The target was the EKC/KEOPS complex subunit CGI121 from Saccharomycetaceae.

Target sequence: MVVSIIPQFPDIKVSLALFEQVKNAKEIRSKMSELSTSFAFIDPRLVCSGEQMYSAIYKTLIEVKYNKMRTRNLNSECVLCLSPTSNISDAFLKFGIKDDSSQLICLKFHTNTDDVDKEQLRTIMTSIVKGQEIEFNDDNLSRFYDEALIRKIYKLSDDFKPQDVNGLSRALVDAIQLRGV

Starting binder, a nanobody numbered sequentially along its chain: DVQLVESGGGLVQPGGSLRLSCAASGRTSGLLVSGWFRQAPGKEREFVVAINFFGRTHDAVSLEGRFTISRDNAKNTVYLQINSLRPEDTAVYYCASAPVVRAGTVRNPDGYDYWGQGTLVTVSS

Predicted complex (target, then binder):
């Protein structure tokens, strides 16, 4: 589990956890109306890097700062901000976990001023997610992303041929940041 | 599960000042906008001022800048400073908050999920 502060938004903390061997994605999805105020559950097949993930986090905070929020909470707004399109239902369908997801990213925005108690938060997350927590980093994210799916959803040109994941990541950051311009 | 409690209302003379407080308790995580509304006897509830979590403010132009909102995120408290009080400012003042902030709804009571019970401000005539 990683807890980060975005420097431009010092009153906000973001926790990111990565799970593999998830057995209950269908159960989690059935409770999303209840859980979405606490967490976002993101499909790692569509996230190739921490840079991409933090780009969506940053865009979420910018959208909220300028009163452009379209969903009911910061966690859901970040799922929307990952998407290259502005359709809310489409973003949740594509970037949220699926009934058969065996990996997931668990994201939470913290808007209170209390320090994040990582052990308490991990206890809450593992009460919801039946799987194995692994470190949220680029090495582990690289194990799960699906480049063909990413290219389809972000509508990357067939001629675009990144040398490595860093090139792919930069293109996704551009798509996230340029949406709605 | 969110409770908002206003305080600081009372009787004041014209030209005076008041500072109202709105303390939030319960599940306050994720509240992104707070606002003040007021309702004079026989009138509809009207927008006074709002502030988002990042300090962006919106105020009613008709109030000529006499109403200043501030927030203390550490205390989960929003303040309303009212200066140069006039008899027409006599109203019940309501604090409101929501987890969603949109420019098109920040001035609309329907954009707010949680409401306090109000604090009365009376300006003597």
């Amino acid at each position: 589990m990683v807890v980060s502060i975005i420097p431009q938004f010092p009153d906000i903390k973001v926790s990111l956890a990565l799970f593999e061997q998830v057995k209950n994605a269908k159960e989690i999805r059935s409770k999303m109306s209840e859980l979405s105020t606490s967490f976002a559950f993101i499909d790692p097949r569509l996230v190739c890097s921490g840079e991409q993930m933090y780009s969506a986090i940053y865009k979420t905070l910018i959208e909220v700062k300028y009163n452009k929020m379209r969903t009911r909470n910061l966690n859901s707004e970040c799922v929307l901000c990952l998407s290259p399109t502005s359709n809310i239902s489409d973003a949740f369908l594509k970037f949220g976990i699926k009934d058969d997801s065996s990996q997931l990213i668990c994201l939470k925005f913290h808007t209170n001023t209390d320090d994040v108690d990582k052990e308490q938060l991990r206890t809450i997350m593992t009460s919801i997610v039946k799987g194995q927590e692994i470190e949220f980093n680029d090495d582990n994210l690289s194990r799960f992303y699906d480049e063909a799916l990413i290219r389809k959803i972000y509508k990357l040109s067939d001629d675009f041929k990144p040398q490595d994941v860093n090139g792919l990541s930069r293109a996704l950051v551009d798509a996230i940041q340029l949406r709605g311009v | 599960d969110v409770q908002l409690v206003e305080s600081g209302g009372g009787l004041v003379q014209p030209g005076g000042s008041l500072r109202l407080s709105c303390a939030a308790s319960g599940r306050t995580s994720g509240l992104l906008v707070s606002g003040w509304f007021r309702q004079a006897p026989g009138k509809e509830r009207e927008f006074v001022v709002a502030i988002n979590f990042f300090g962006r403010t919106h105020d009613a132009v008709s109030l000529e800048g006499r109403f200043t909102i501030s927030r203390d995120n550490a205390k989960n408290t929003v303040y309303l400073q009212i200066n140069s009080l006039r008899p027409e400012d006599t109203a019940v003042y309501y604090c409101a908050s929501a987890p969603v902030v949109r420019a098109g709804t920040v001035r609309n009571p329907d954009g707010y999920d949680y409401w306090g019970q109000g604090t009365l401000v009376t300006v003597s005539s």

All structures and binding effects described here were predicted by computation, and none was measured.

## Position 53, valine

Given F to V at position 53, in CDR2, predicted binding dropped. The binder's F53 had rested against target loop residues D11, I12 and T111, whereas the variant could not be placed on the target with confidence. Valine is hydrophobic but short, and probably could not span the same surface. The starting binder remained the working design.

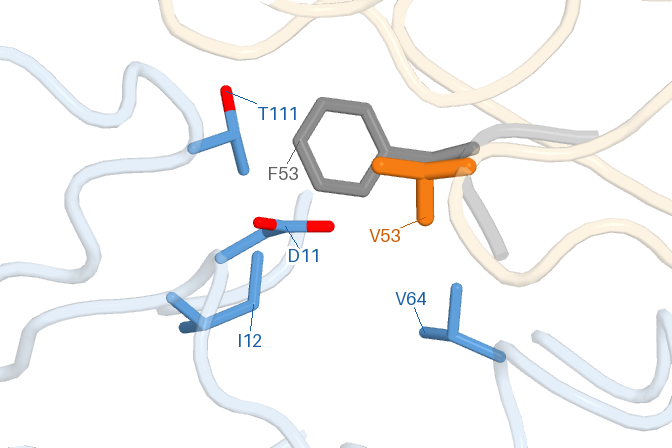
F to V at position 53, with the old side chain gray, the new one orange, and target residues D11, I12, V64 and T111 blue. Each close-up shows one of several predicted models, with close polar atoms joined by dashes; the discussion ignores those that don't recur across predictions.

## Position 54, methionine

Carrying M in place of F at position 54, the binder formed a far weaker predicted interaction than the working design. This CDR2 ring had nestled among the target's F9 and I12 and the helical residues L61, V64 and K65. Methionine gave no reliable binding arrangement and was dropped. Hydrophobicity alone seemed insufficient here, perhaps because a flexible chain fills the space less well than a flat, rigid ring.

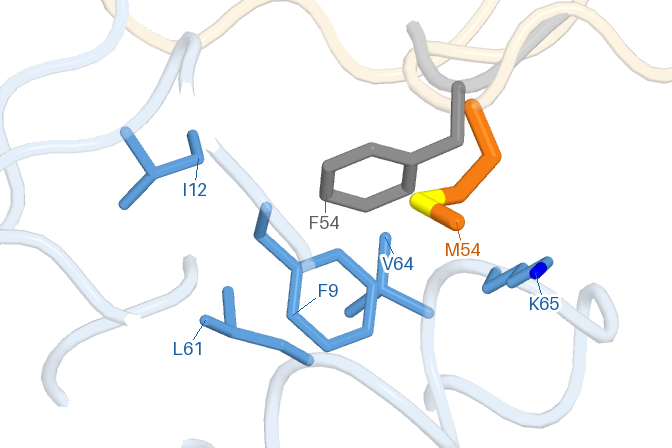
F to M at position 54, laid onto the earlier design's pose, with target F9, I12, L61, V64 and K65.

## Position 99, aspartate

P to D at position 99, in CDR3, yielded a much looser binder in the prediction and was discarded. The proline had only grazed the target's M69, R72 and N73, and the variant's placement was uncertain. Such light contacts did not explain the loss. Proline restricts the backbone, so it may have held CDR3 in a useful shape.

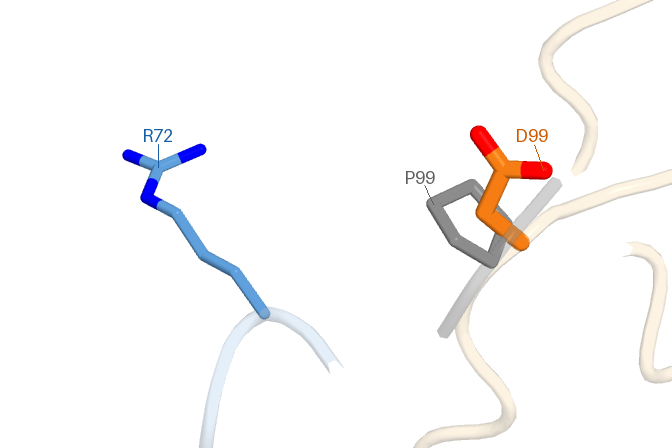
P to D at position 99, with target R72.

## Positions 54 and 101, glutamines

The binder was modified by F to Q at position 54 and V to Q at position 101, and its predicted affinity fell sharply. Besides the packing of F54, the working design had V101 of CDR3 lying against target V64, N67 and M69, its backbone hydrogen-bonded to that of M69. The variant found no dependable fit and was set aside. Polar amides plausibly suited these largely nonpolar sites poorly, though neither mutation could be blamed separately.

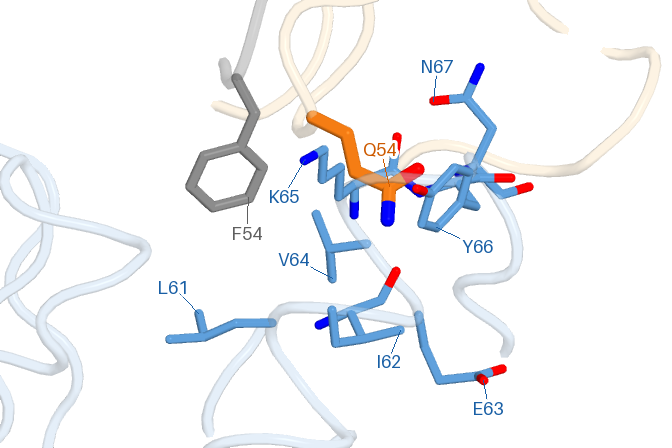
F to Q at position 54, laid onto the earlier design's pose, with target residues L61 through N67.

## Position 54, glutamate

With F to E at position 54, computed binding dropped steeply. No credible complex emerged, and F54 was retained. Although target K65 was nearby, a carboxylate would have been costly to bury beside F9, I12, L61 and V64. Together with the earlier replacements, this suggested a site that wanted the shape and nonpolar face of the ring.

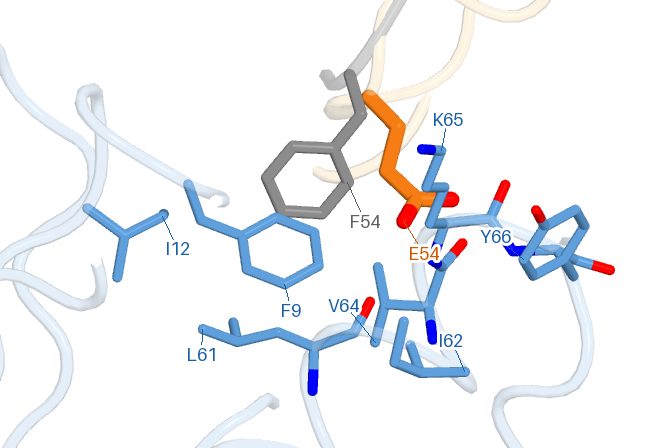
F to E at position 54, laid onto the earlier design's pose, with target F9, I12, L61, I62, V64, K65 and Y66.

## Position 29, aspartate

Carrying D in place of S at position 29, in CDR1, the binder formed a far stronger predicted interaction. The serine had made only glancing contact with target T111. Aspartate hydrogen-bonded to T111 and to the backbone of both T111 and N112. A short carboxylate is a good acceptor for hydroxyls and exposed backbone amides, so it likely anchored CDR1 to this target loop. The variant became the working design.

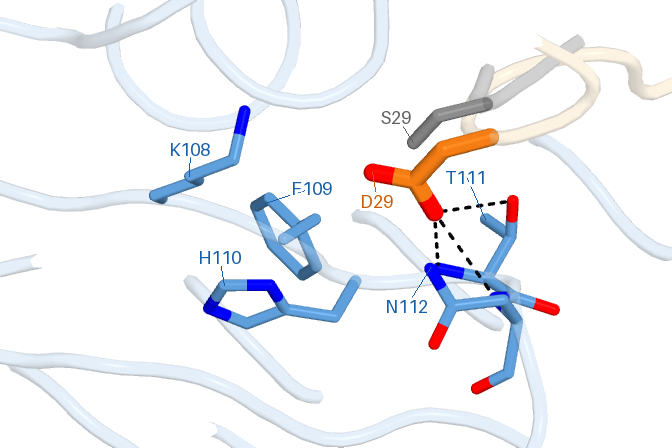
S to D at position 29, with target K108, F109, H110, T111 and N112.

## Position 53, valine alongside D29

F to V at position 53, now applied to the binder containing D29, yielded a looser predicted binder. This time the complex could be inspected. The ring's packing against target D11, I12 and T111 gave way to faint contact with I12 and V64. The binder's V101 gained contact with target V64, and its R102 with M69, but these apparently did not repay the lost surface. F53 stayed.

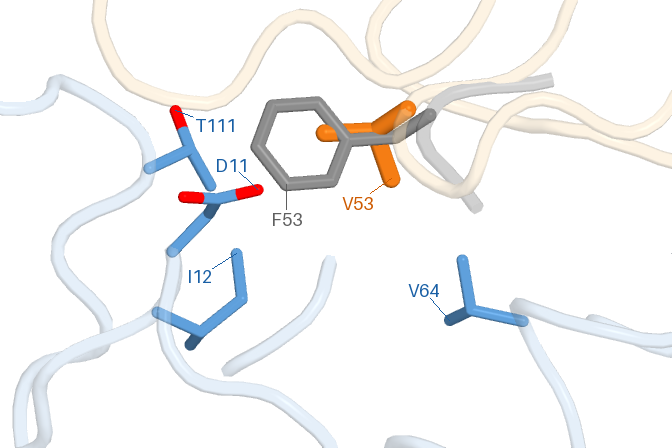
F to V at position 53, with target D11, I12, V64 and T111.

## Positions 32 and 100, arginine and isoleucine

The binder received L to R at position 32 and V to I at position 100, and its expected affinity fell a long way. In CDR1, L32 had met the target's V64, M69 and L74, while V100 in CDR3 had leaned on M69 and R72. The variant had no trustworthy pose and was rejected. A long, charged arginine on a hydrophobic patch was a plausible cause, but the extra bulk of isoleucine could also have mattered.

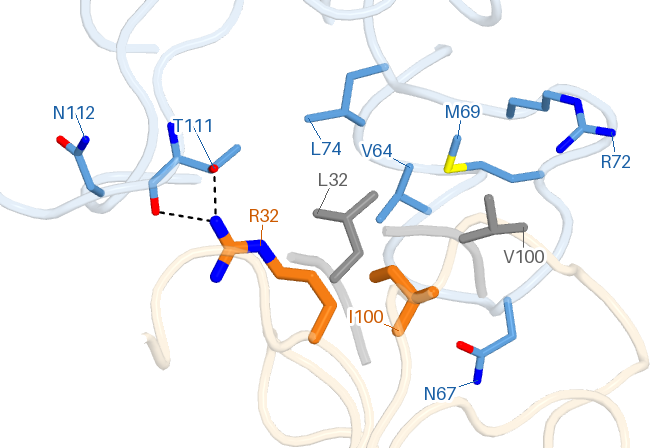
L to R at position 32 and V to I at position 100, with target V64, N67, M69, R72, L74, T111 and N112.

## Positions 31 and 52, histidine and tyrosine

Given L to H at position 31 and N to Y at position 52, modelled binding dropped greatly. The binder's L31 had only brushed target T111, but N52 in CDR2 had hydrogen-bonded to N67 and the backbone of K65. The variant's position on the target was unresolved, and neither mutation was kept. Tyrosine may have been too large to reproduce the bonds of the compact amide, although its effect was not isolated.

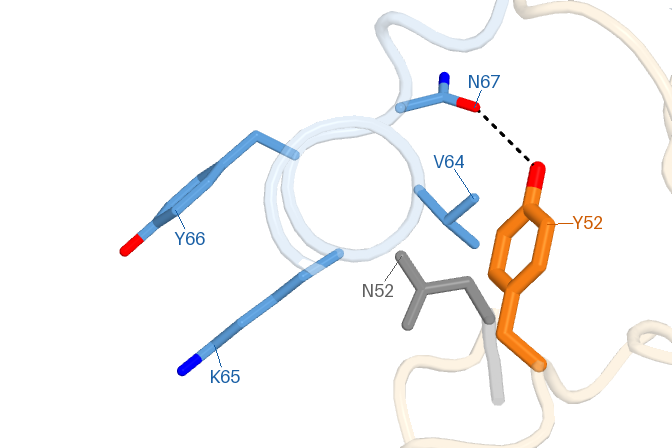
N to Y at position 52, with target V64, K65, Y66 and N67.

## Position 106, isoleucine

With I replacing V at position 106, in CDR3, the binder formed a stronger predicted interaction than the working design. The valine had no persistent contact with the target, while isoleucine just reached N67. The binder's V101 also gained packing against target V64. So light a direct contact hardly explained the gain, and the larger side chain may instead have helped to seat CDR3. The mutation was carried forward.

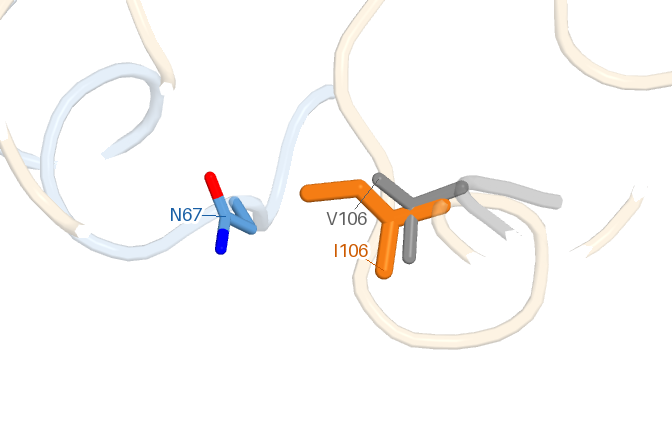
V to I at position 106, with target N67.

## Position 32, serine

L to S at position 32 yielded a far looser binder by computation. Leucine had covered target V64, M69 and L74, and with serine no convincing complex was found. A small, polar side chain probably left that hydrophobic patch without a partner. The working design was unchanged.

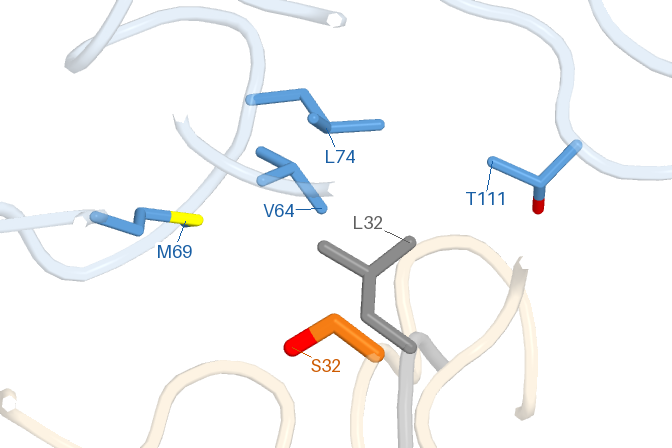
L to S at position 32, with target V64, M69, L74 and T111.

## Position 32, valine

The binder was modified by L to V at position 32, and its predicted affinity rose. Valine kept the packing against target V64 and L74 but gave up M69, so the gain did not come from reaching more residues. Set beside serine, it suggested that the site needed nonpolar character and that a compact, branched side chain fitted more comfortably than leucine. This variant became the working design.

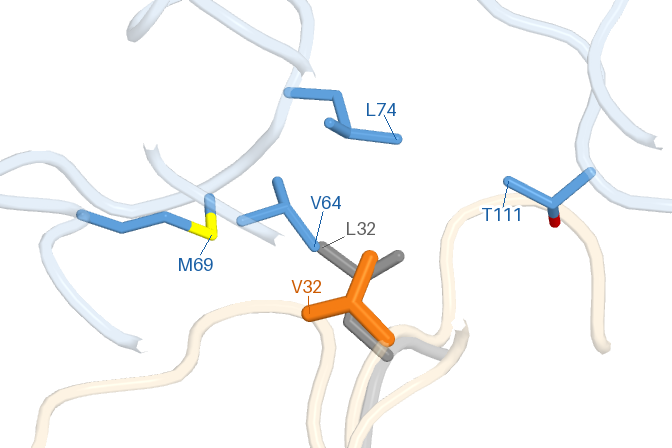
L to V at position 32, with target V64, M69, L74 and T111.

## Position 29, leucine

Given D to L at position 29, predicted binding dropped heavily. In the working design, D29 formed a salt bridge with target K108, lay against H110 and N112, and hydrogen-bonded to T111 and the backbone of T111 and N112. The leucine variant could not be positioned reliably. Its side chain resembles aspartate in outline but has neither charge nor acceptors, which pointed to polar chemistry as the requirement. D29 was kept.

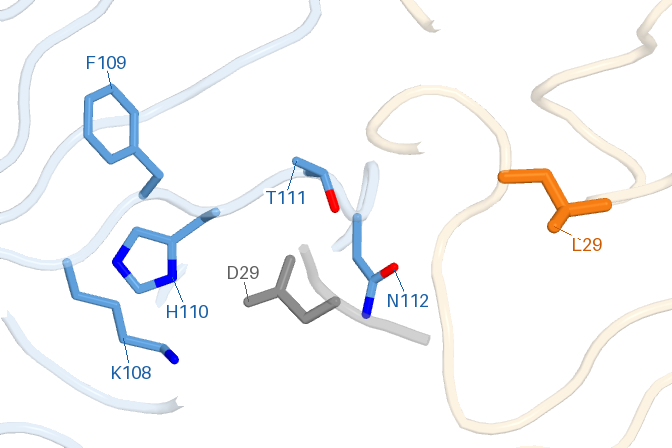
D to L at position 29, laid onto the earlier design's pose, with target residues K108 through N112.

## Positions 29 and 102, tryptophan and lysine

Carrying D to W at position 29 and R to K at position 102, the binder formed a much weaker modelled interaction. Tryptophan removed the carboxylate that had engaged target K108, T111 and N112. In CDR3, R102 had lain along target R70 and hydrogen-bonded to the backbone of M69, R70 and T71, an array that lysine is less equipped to make. No clear binding mode remained, and the pair was discarded. The leucine result made the loss of D29 a likely contributor, leaving the role of lysine unknown.

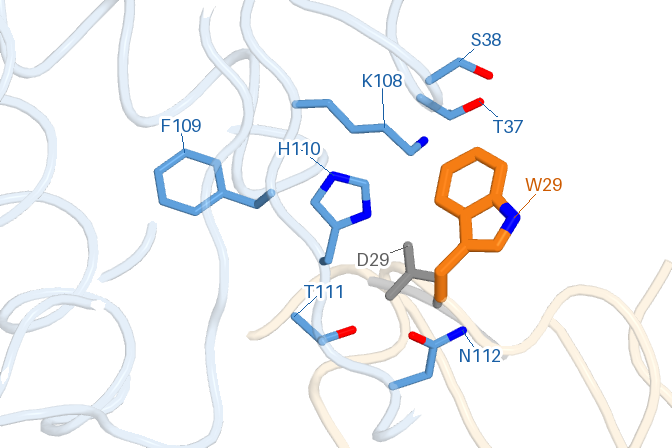
D to W at position 29, with target T37, S38 and K108 through N112.

## Positions 58 and 100, asparagine and alanine

H to N at position 58 and V to A at position 100, applied together, yielded a tighter predicted binder. In CDR2, H58 had hydrogen-bonded to target N67, whereas N58 made no lasting contact. A100 still met target M69 and R72, as valine had. The binder's R102 lost both its packing against target R70 and its bond to that residue's backbone. These losses did not explain the improvement. Smaller side chains may have eased crowding, but neither mutation could be credited alone. Both entered the working design.

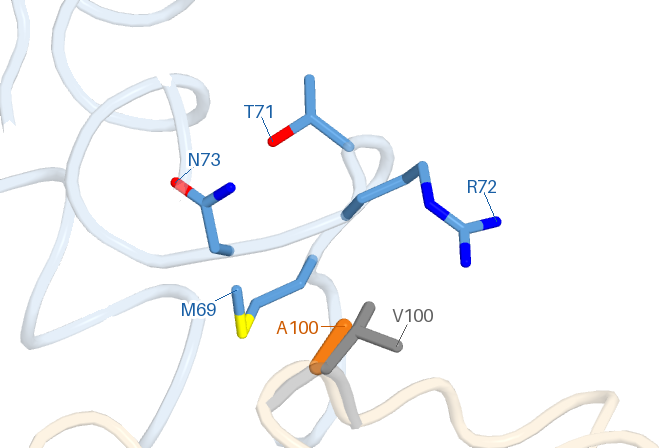
V to A at position 100, with target M69, T71, R72 and N73.

## Position 53, lysine

The binder was altered by F to K at position 53, and its computed affinity fell substantially. Lysine might in principle have paired with target D11, but no well-defined complex appeared. As with valine, losing the broad ring against D11, I12 and T111 was the likely cost, perhaps compounded by placing a charge near I12. The phenylalanine was retained.

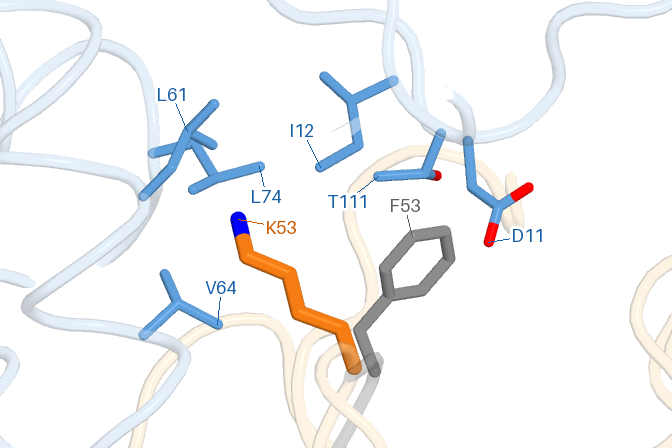
F to K at position 53, laid onto the earlier design's pose, with target D11, I12, L61, V64, L74 and T111.

## Position 28, leucine

With T to L at position 28, in CDR1, predicted binding dropped. The threonine had hydrogen-bonded to target N112, while leucine merely skimmed T111. The binder's neighboring D29 also lost one of its hydrogen bonds to T111. The hydroxyl therefore seemed both to bind the target and to help align the aspartate. T28 was kept.

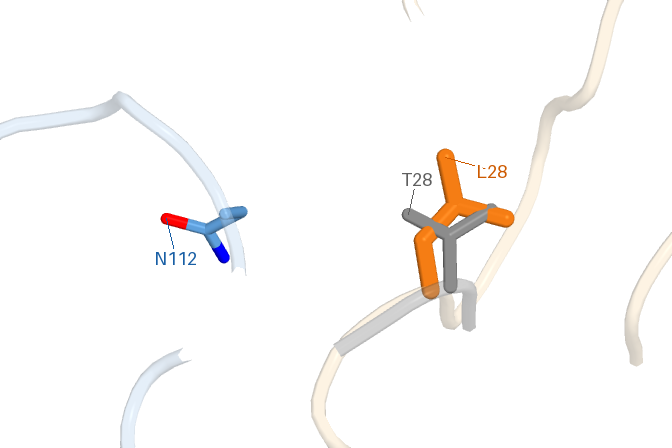
T to L at position 28, with target N112.

## What the target favored

The best design overall carried S to D at position 29, L to V at position 32, H to N at position 58, V to A at position 100 and V to I at position 106. Its interface was modelled with confidence, and it was predicted to bind far better than the starting binder.

Final sequence: DVQLVESGGGLVQPGGSLRLSCAASGRTDGLVVSGWFRQAPGKEREFVVAINFFGRTNDAVSLEGRFTISRDNAKNTVYLQINSLRPEDTAVYYCASAPAVRAGTIRNPDGYDYWGQGTLVTVSS

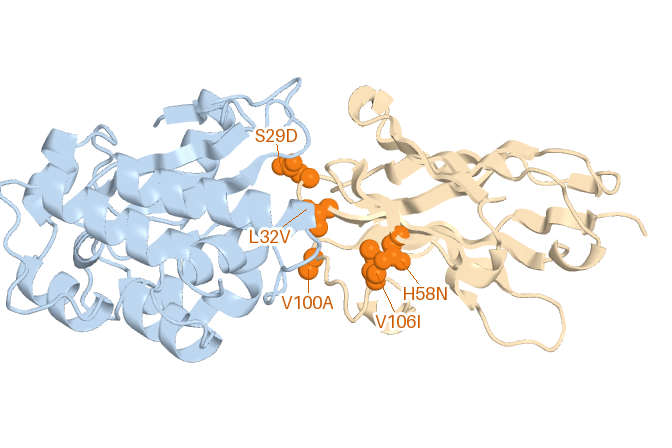
The whole final complex, with the target pale blue, the binder pale orange and the side chains that differ from the start as orange spheres.

The predictions favored short polar side chains facing the target's T111 and N112 loop. Aspartate at binder position 29 gave the largest single gain, supported by threonine at 28 and a backbone bond from G30. Its salt bridge to target K108 was absent from the final model, so hydrogen bonding appeared to be the steadier feature.

On the nonpolar surface, the predictions favored phenylalanine at binder position 53, against target D11, I12 and T111, and at 54, against F9, I12, L61, V64 and K65. Position 32 did best with a compact hydrophobe, valine, against target V64 and L74.

Along the target stretch from V64 to R72, the favored design used N52 for hydrogen bonds, R56 against target Y66, and A100 and V101 for packing, with backbone bonds from V101 and A103 to target M69 and N67. None of these residues was tested alone. Proline at 99 and isoleucine at 106 were preferred despite little direct contact, possibly for shaping CDR3.

The predictions argued against hydrophobic replacements at binder positions 28 and 29, polar side chains at 32, aspartate at 99, and smaller, flexible or charged substitutes for the rings at 53 and 54.